# Editing a minibinder against a Bro-N domain-containing protein

How does a small helical protein grip a surface that mixes greasy side chains with charges? Hydrophobic groups benefit from being covered, while polar groups need new partners when they lose their water. That is the problem posed by this mostly helical site on a Bro-N domain-containing protein from Bacteroidales.

The target sequence, possibly a single domain: MNMEKKTIVTINGNGTVSVPDKVMMQDFEIAGLFGVMIPAIRSDIRAILKTGIIAGNFTNGATLVGNNILPDYHGLDMVVALAFRIQSPQAELFRRWILTKMAERGQHITPQIFVAMSSKRSPETLN

The 82-residue starting minibinder: SDELIRILSKYGNDEQYIRILIVAILWVIEQEKKEKDEEKKKALKELREYLIKLLEEKSPEVGDDGEEALKVIEKELEKLNQ

All structures and outcomes here come from comparing computed interfaces, with nothing measured. A script makes each new design by editing the best one so far, the current lead. Target residues are always labelled as such, and all others belong to the binder.

## E46D

Problem: Is E46D predicted to make the binder stick better?

Solution: No, predicted binding worsens, so E46 stays. Neither acid makes a lasting target contact from this helix 3 position, leaving the loss unexplained.

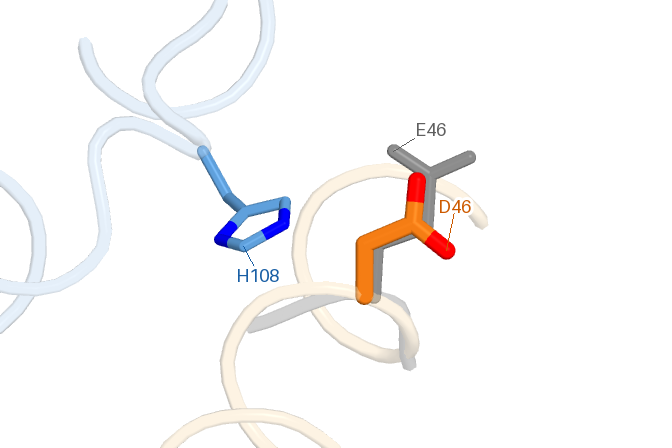
E46D near target H108, with the old side chain gray, the new one orange and target residues blue. Each close-up shows one of several predicted models, with close polar atoms joined by dashes; a bond that most other predictions lack is treated as absent in the text.

## Y11M and W27L

Problem: Is modelled binding better, worse or the same with Y11M and W27L?

Solution: Far worse, and both are dropped. In the current lead, loop residue Y11 hydrogen-bonds to the backbone of target D21, while W27 in helix 2 lies against target F84, R95, L99 and M117. The edited binder cannot be placed reliably. Leucine may be too small to replace tryptophan, but the pair cannot be disentangled.

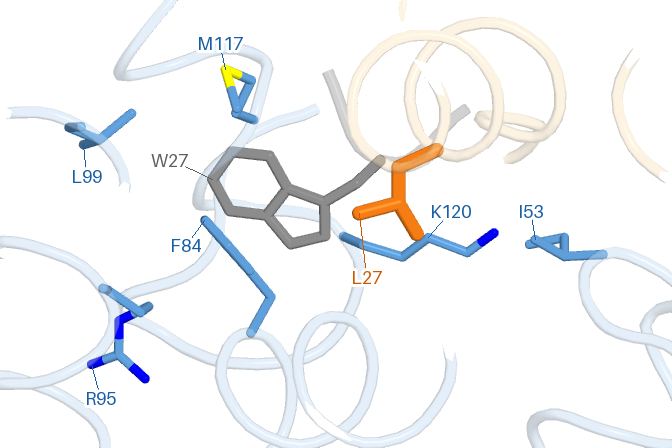
W27L with target F84, R95, L99 and M117.

## Y50L and L51F

Problem: Are Y50L and L51F a predicted improvement?

Solution: No, a step backward, and neither is kept. In helix 3, F51 extends leucine's contact with target M102 to target L99 and A103. L50 still meets target A103 but loses tyrosine's contacts with target G106 and H108, including a backbone hydrogen bond. Packing also thins elsewhere, and either edit could be responsible.

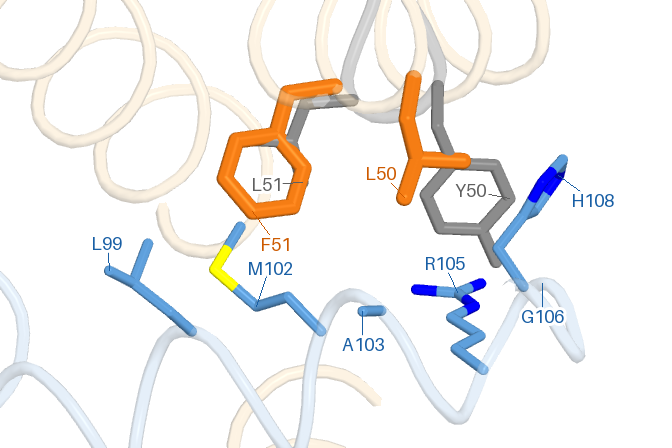
Y50L and L51F with target L99, M102, A103, G106 and H108.

## Y11R

Problem: Does Y11R damage the modelled interface?

Solution: No, it likely benefits binding, and R11 joins the current lead. Tyrosine's hydrogen bond and its packing against target D21 and K22 disappear, and arginine finds no stable partner. The contacts at this loop position don't explain the gain.

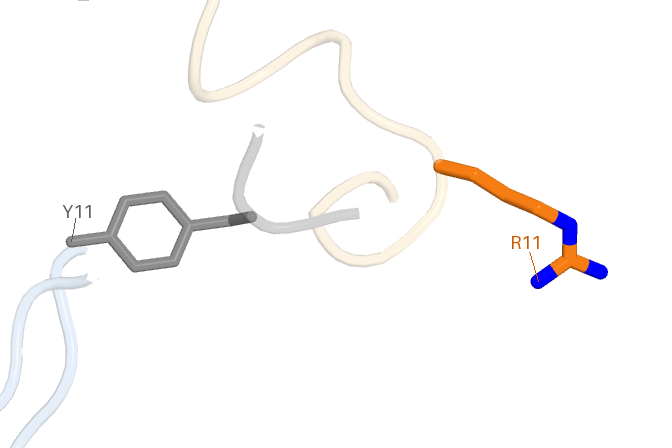
Y11R, with the unedited binder overlaid on the new pose and no target residue close enough to draw.

## L4S and K10Y

Problem: Do L4S and K10Y tighten predicted binding?

Solution: No, they weaken it greatly and are discarded. L4 in helix 1 covers target W97 and I98, and loop residue K10 forms a salt bridge with target D21. Neither replacement holds on to the target. Losing hydrophobic packing and a charge pair together plausibly explains the drop.

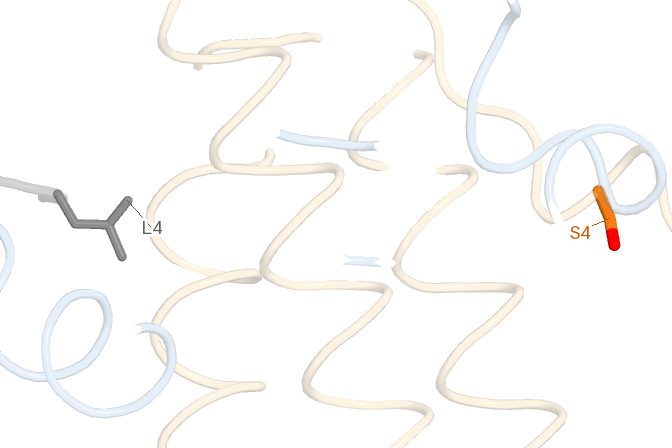
L4S, with the unedited binder overlaid on the new pose and no target residue in drawing range.

## S1D and A24E

Problem: How does predicted binding with S1D and A24E compare with the current lead?

Solution: It is far worse, with no trustworthy pose, so neither stays. S1 ordinarily makes a backbone hydrogen bond to target K101, and A24 in helix 2 sits against target F84. Pushing a larger, charged group against that ring is probably costly, though S1D may contribute.

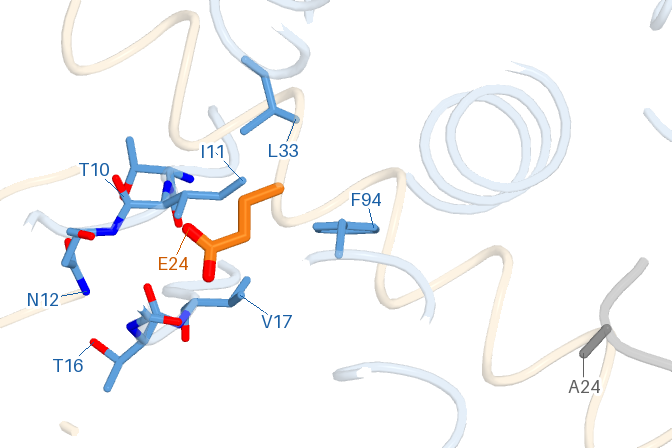
A24E, with the variant overlaid on the earlier pose, near target I11, V17, L33 and F94.

## L47Y

Problem: Is L47Y expected to improve on the current lead?

Solution: No, it is a large step backward, and L47 remains. Leucine in helix 3 touches target I113. Tyrosine adds target L99, A103 and M117 and a backbone hydrogen bond, but the distant salt bridge from K10 to target D21 is lost. Accommodating the ring may disturb the wider fit.

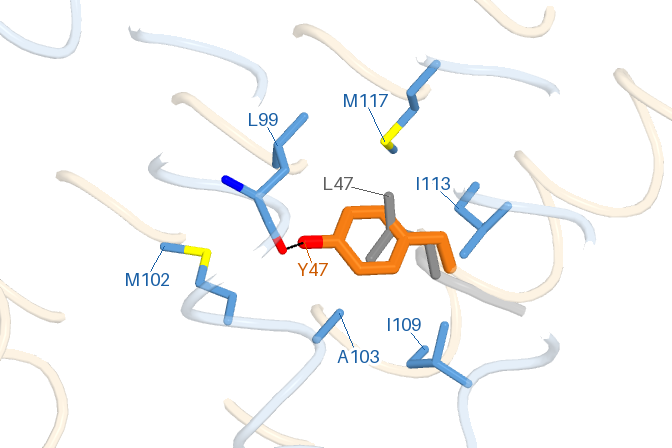
L47Y with target L99, A103, I113 and M117.

## Y50N

Problem: Does Y50N harm the computed interface?

Solution: No, binding likely benefits, and N50 is carried forward. Tyrosine hydrogen-bonds to the backbone of target G106, whereas asparagine bonds to that of target A103. Elsewhere, Q16 gains hydrogen bonds to the backbone of target L76 and D77, and Y17 meets target M102. A compact polar group may let the helices settle better.

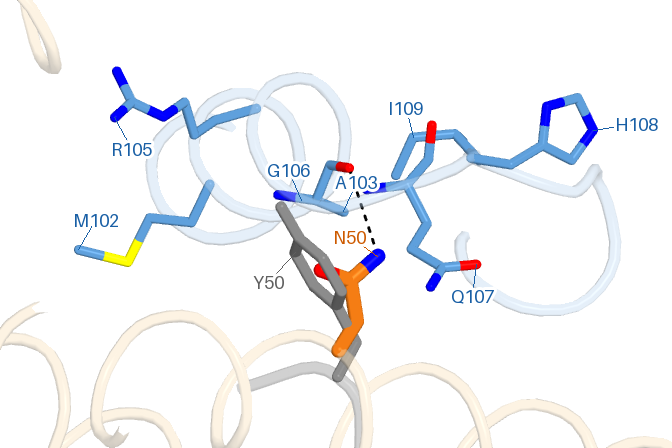
Y50N with target A103, G106 and I109.

## W27I

Problem: Does W27I give a firmer predicted grip?

Solution: No, a far weaker one, so W27 stays. Isoleucine keeps target F84 but trades target R95 and L99 for target I48, A81 and R85. The binder shifts, losing K10's salt bridge and Q16's hydrogen bonds. This single edit suggests that tryptophan's broad ring helps position the whole binder.

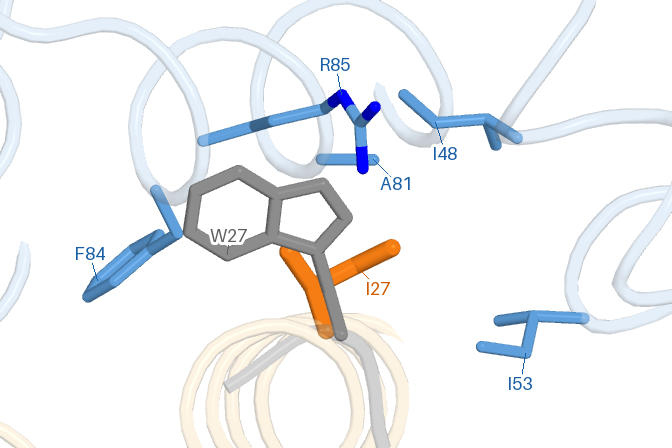
W27I near target I48, A81, F84 and R85, with the unedited binder overlaid on the new pose.

## R19N and V72R

Problem: Do R19N and V72R leave predicted binding better, worse or unchanged?

Solution: Better, and both enter the current lead. In helix 2, N19 replaces a salt bridge to target D77 with a hydrogen bond and still touches target I54. In helix 4, where valine has no lasting contact, the longer R72 reaches target I53 and hydrogen-bonds to the backbone of target T51. Either change could supply the gain.

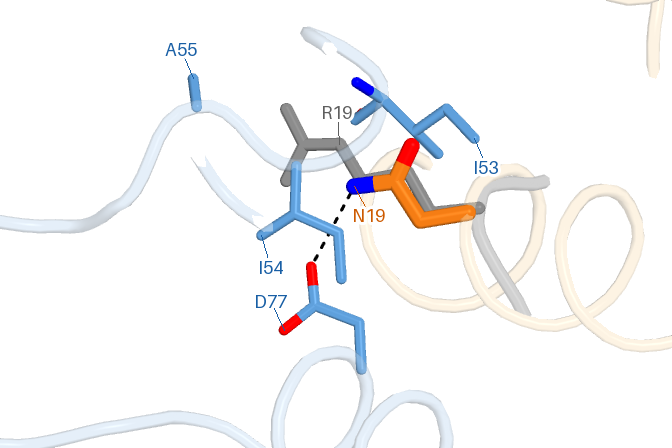
R19N with target I53, I54, A55 and D77.

## E15V and W27S

Problem: Are E15V and W27S a computed improvement?

Solution: No, a major setback, and both are rejected. Position 15 in helix 2 loses only a glancing touch on target A55. S27 keeps target F84 but gives up target R95 and L99, and the binder moves. The resemblance to W27I suggests the missing tryptophan matters, without clearing E15V.

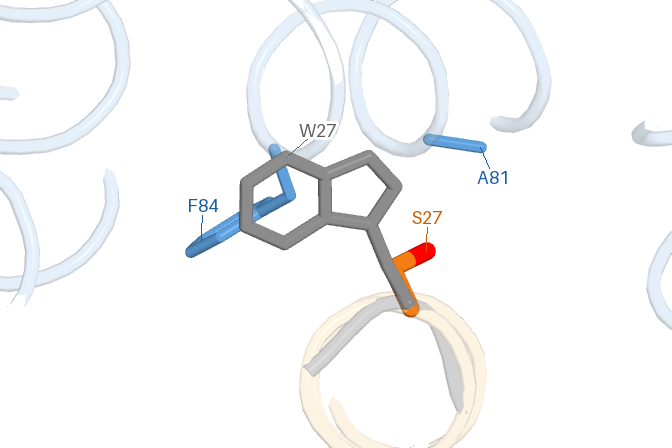
W27S near target A81 and F84, with the unedited binder overlaid on the new pose.

## L21V

Problem: Does L21V hurt the modelled interface?

Solution: Yes, binding likely suffers, so L21 is retained. Leucine reaches from helix 2 to rest on target M102, while valine only grazes it. Both are hydrophobic, so the difference is probably reach.

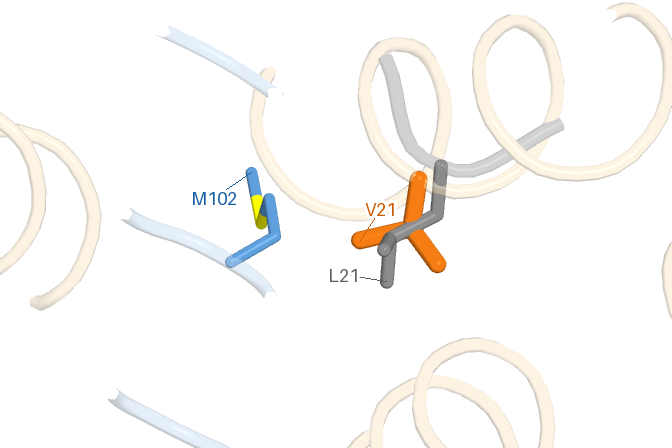
L21V with target M102.

## I5M and L54Y

Problem: Should we expect stronger binding from I5M and L54Y?

Solution: No, predicted binding stays roughly level, and neither is adopted. M5 in helix 1 trades packing on target R105 for a faint touch on target K101. In helix 3, Y54 keeps target R105 but swaps leucine's packing on target M102 and G106 for a hydrogen bond to the former's backbone. Gains and losses may cancel.

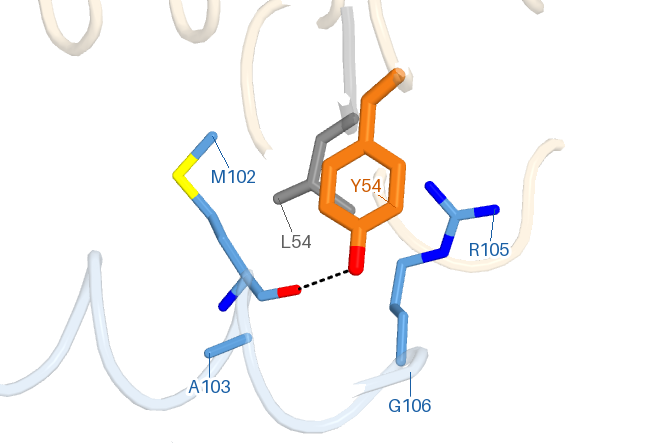
L54Y with target M102, A103, R105 and G106.

## N19R and V23I

Problem: Is computed binding better, worse or the same with N19R and V23I?

Solution: Worse, so the current lead stands. R19 restores the salt bridge to target D77, and I23 adds target I53 and I54 to valine's contacts with target A81 and F84. However, A24 leaves target F84 and Y17 leaves target M102. The combined bulk may keep helix 2 from seating well.

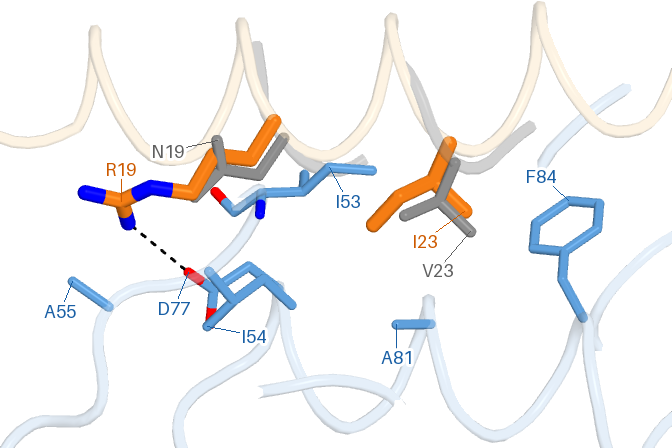
V23I and N19R with target I53, I54, D77, A81 and F84.

## S1W and I5W

Problem: Are S1W and I5W predicted to beat the current lead?

Solution: No, they fall behind and are dropped. W1 loses serine's light touch on target W97, while W5 keeps target R105 and adds target M102. Far away, R72 loses its hydrogen bond to target T51, so the large rings may be disturbing the fit.

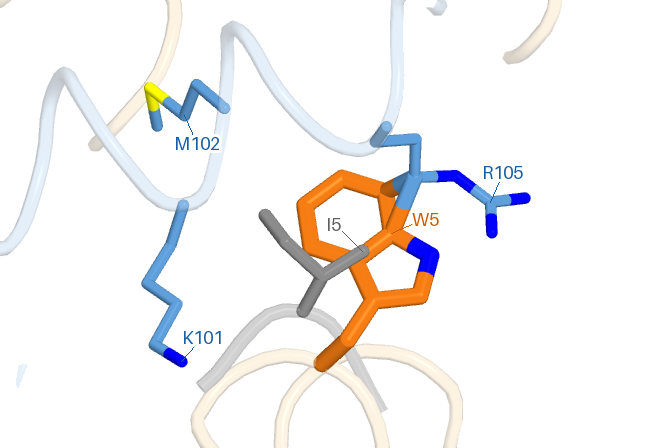
I5W with target K101, M102 and R105.

## D2T and E39L

Problem: Do D2T and E39L damage the predicted interface?

Solution: No, binding likely holds, though neither is kept. T2 in helix 1 replaces a salt bridge to target K101 with simple packing. L39 in helix 3 just brushes target A116, where glutamate has no stable contact. This salt bridge appears dispensable, at least in this pairing.

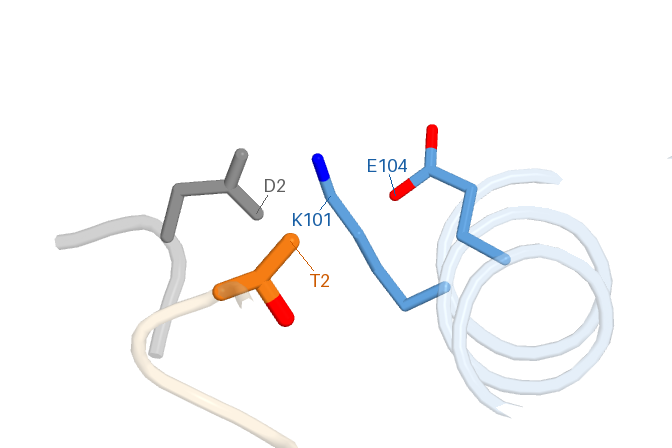
D2T near target K101 and E104, with the unedited binder overlaid on the new pose.

## L54Q

Problem: Is L54Q expected to make the binder hold more tightly?

Solution: No, predicted binding is about the same, and L54 stays. Like tyrosine, glutamine keeps target R105 and hydrogen-bonds to the backbone of target M102, while Y17 loses contact with that methionine. The new bond may merely offset lost packing.

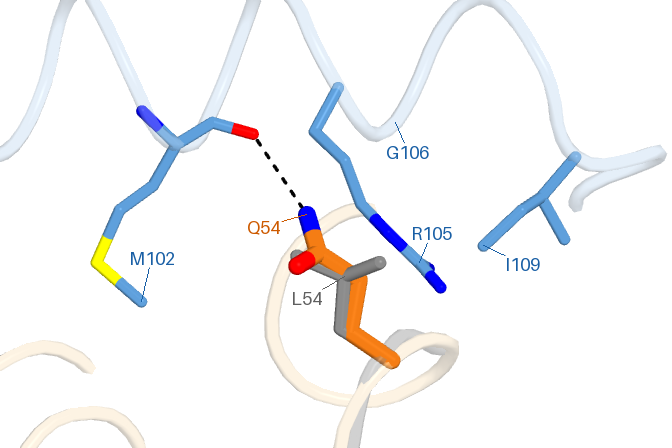
L54Q near target M102, R105 and G106, with the unedited binder overlaid on the new pose.

## Q16M and I22V

Problem: Where do Q16M and I22V leave modelled binding?

Solution: Better off, and both helix 2 edits join the current lead. M16 gives up glutamine's hydrogen bond to the backbone of target L76 and lies against target L76 and D77. The smaller V22 still meets target I53. Flexible nonpolar packing may suit this patch, but neither edit is tested alone.

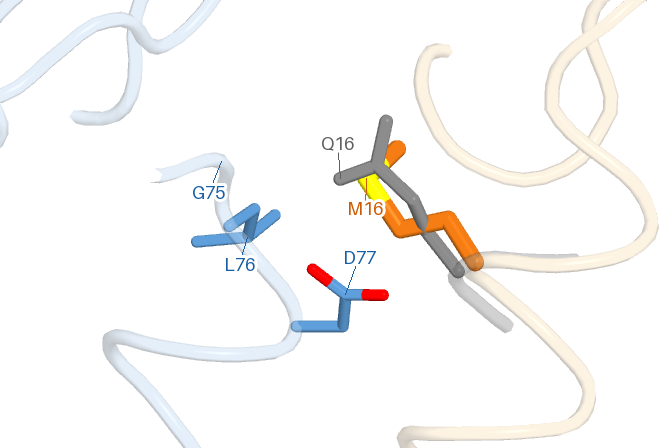
Q16M with target G75, L76 and D77.

## L8M and N19M

Problem: Are L8M and N19M a predicted advance?

Solution: No, a large step backward, and both are discarded. L8 only skims target L76 and M102, whereas M8 presses on target M102 and R105, with a backbone hydrogen bond to the latter. M19 adds target I53 but cannot donate asparagine's hydrogen bond to target D77, and K10's salt bridge also goes. Covering an acid without a polar partner may be part of the cost.

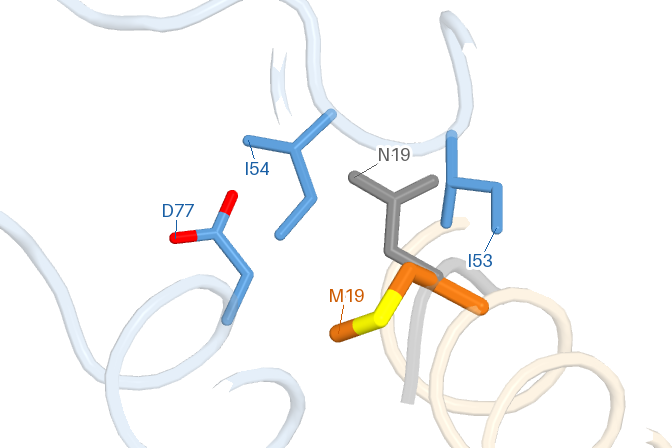
N19M with target I53, I54 and D77.

## Y11R, Q16M, R19N, I22V, Y50N and V72R together

The best design overall carries these edits. Its interface is modelled with confidence, and it is predicted to bind far better than the start.

Its sequence: SDELIRILSKRGNDEMYINILVVAILWVIEQEKKEKDEEKKKALKELRENLIKLLEEKSPEVGDDGEEALKRIEKELEKLNQ

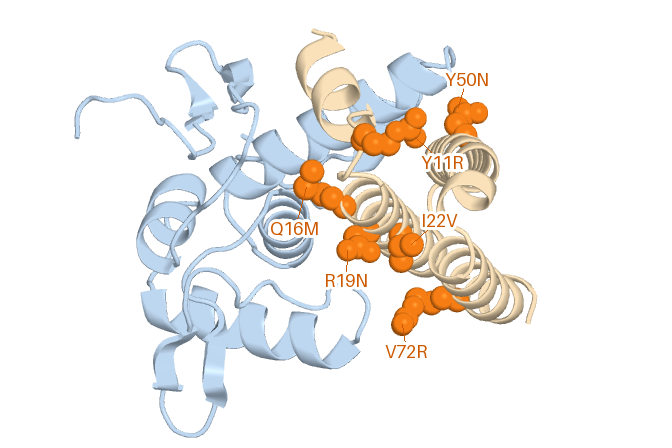
The whole final complex, with the target pale blue, the binder pale orange and side chains that differ from the start as orange spheres.

## What this target wants

The predictions favor a closely fitted hydrophobic face on helix 2. Its clearest requirements are tryptophan at 27, against target F84, R95 and L99, and leucine's reach at 21, toward target M102. Paired edits also argue for keeping V23 and A24 small beside target F84, L4 on target W97 and I98, and K10 opposite target D21.

Around that face, they favor a compact polar asparagine at 50 and, for unclear reasons, arginine at 11. With evidence only from pairs, they also favor N19 as a hydrogen-bond donor to target D77, R72 reaching target I53, and nonpolar M16 and V22. Position 54 tolerates varied chemistry.

They argue against shrinking W27 or L21, putting tyrosine at 47 and, more tentatively, placing a charge at 24. Extra local contacts often come with losses elsewhere, so the predictions favor side chains that preserve the fit of the whole interface.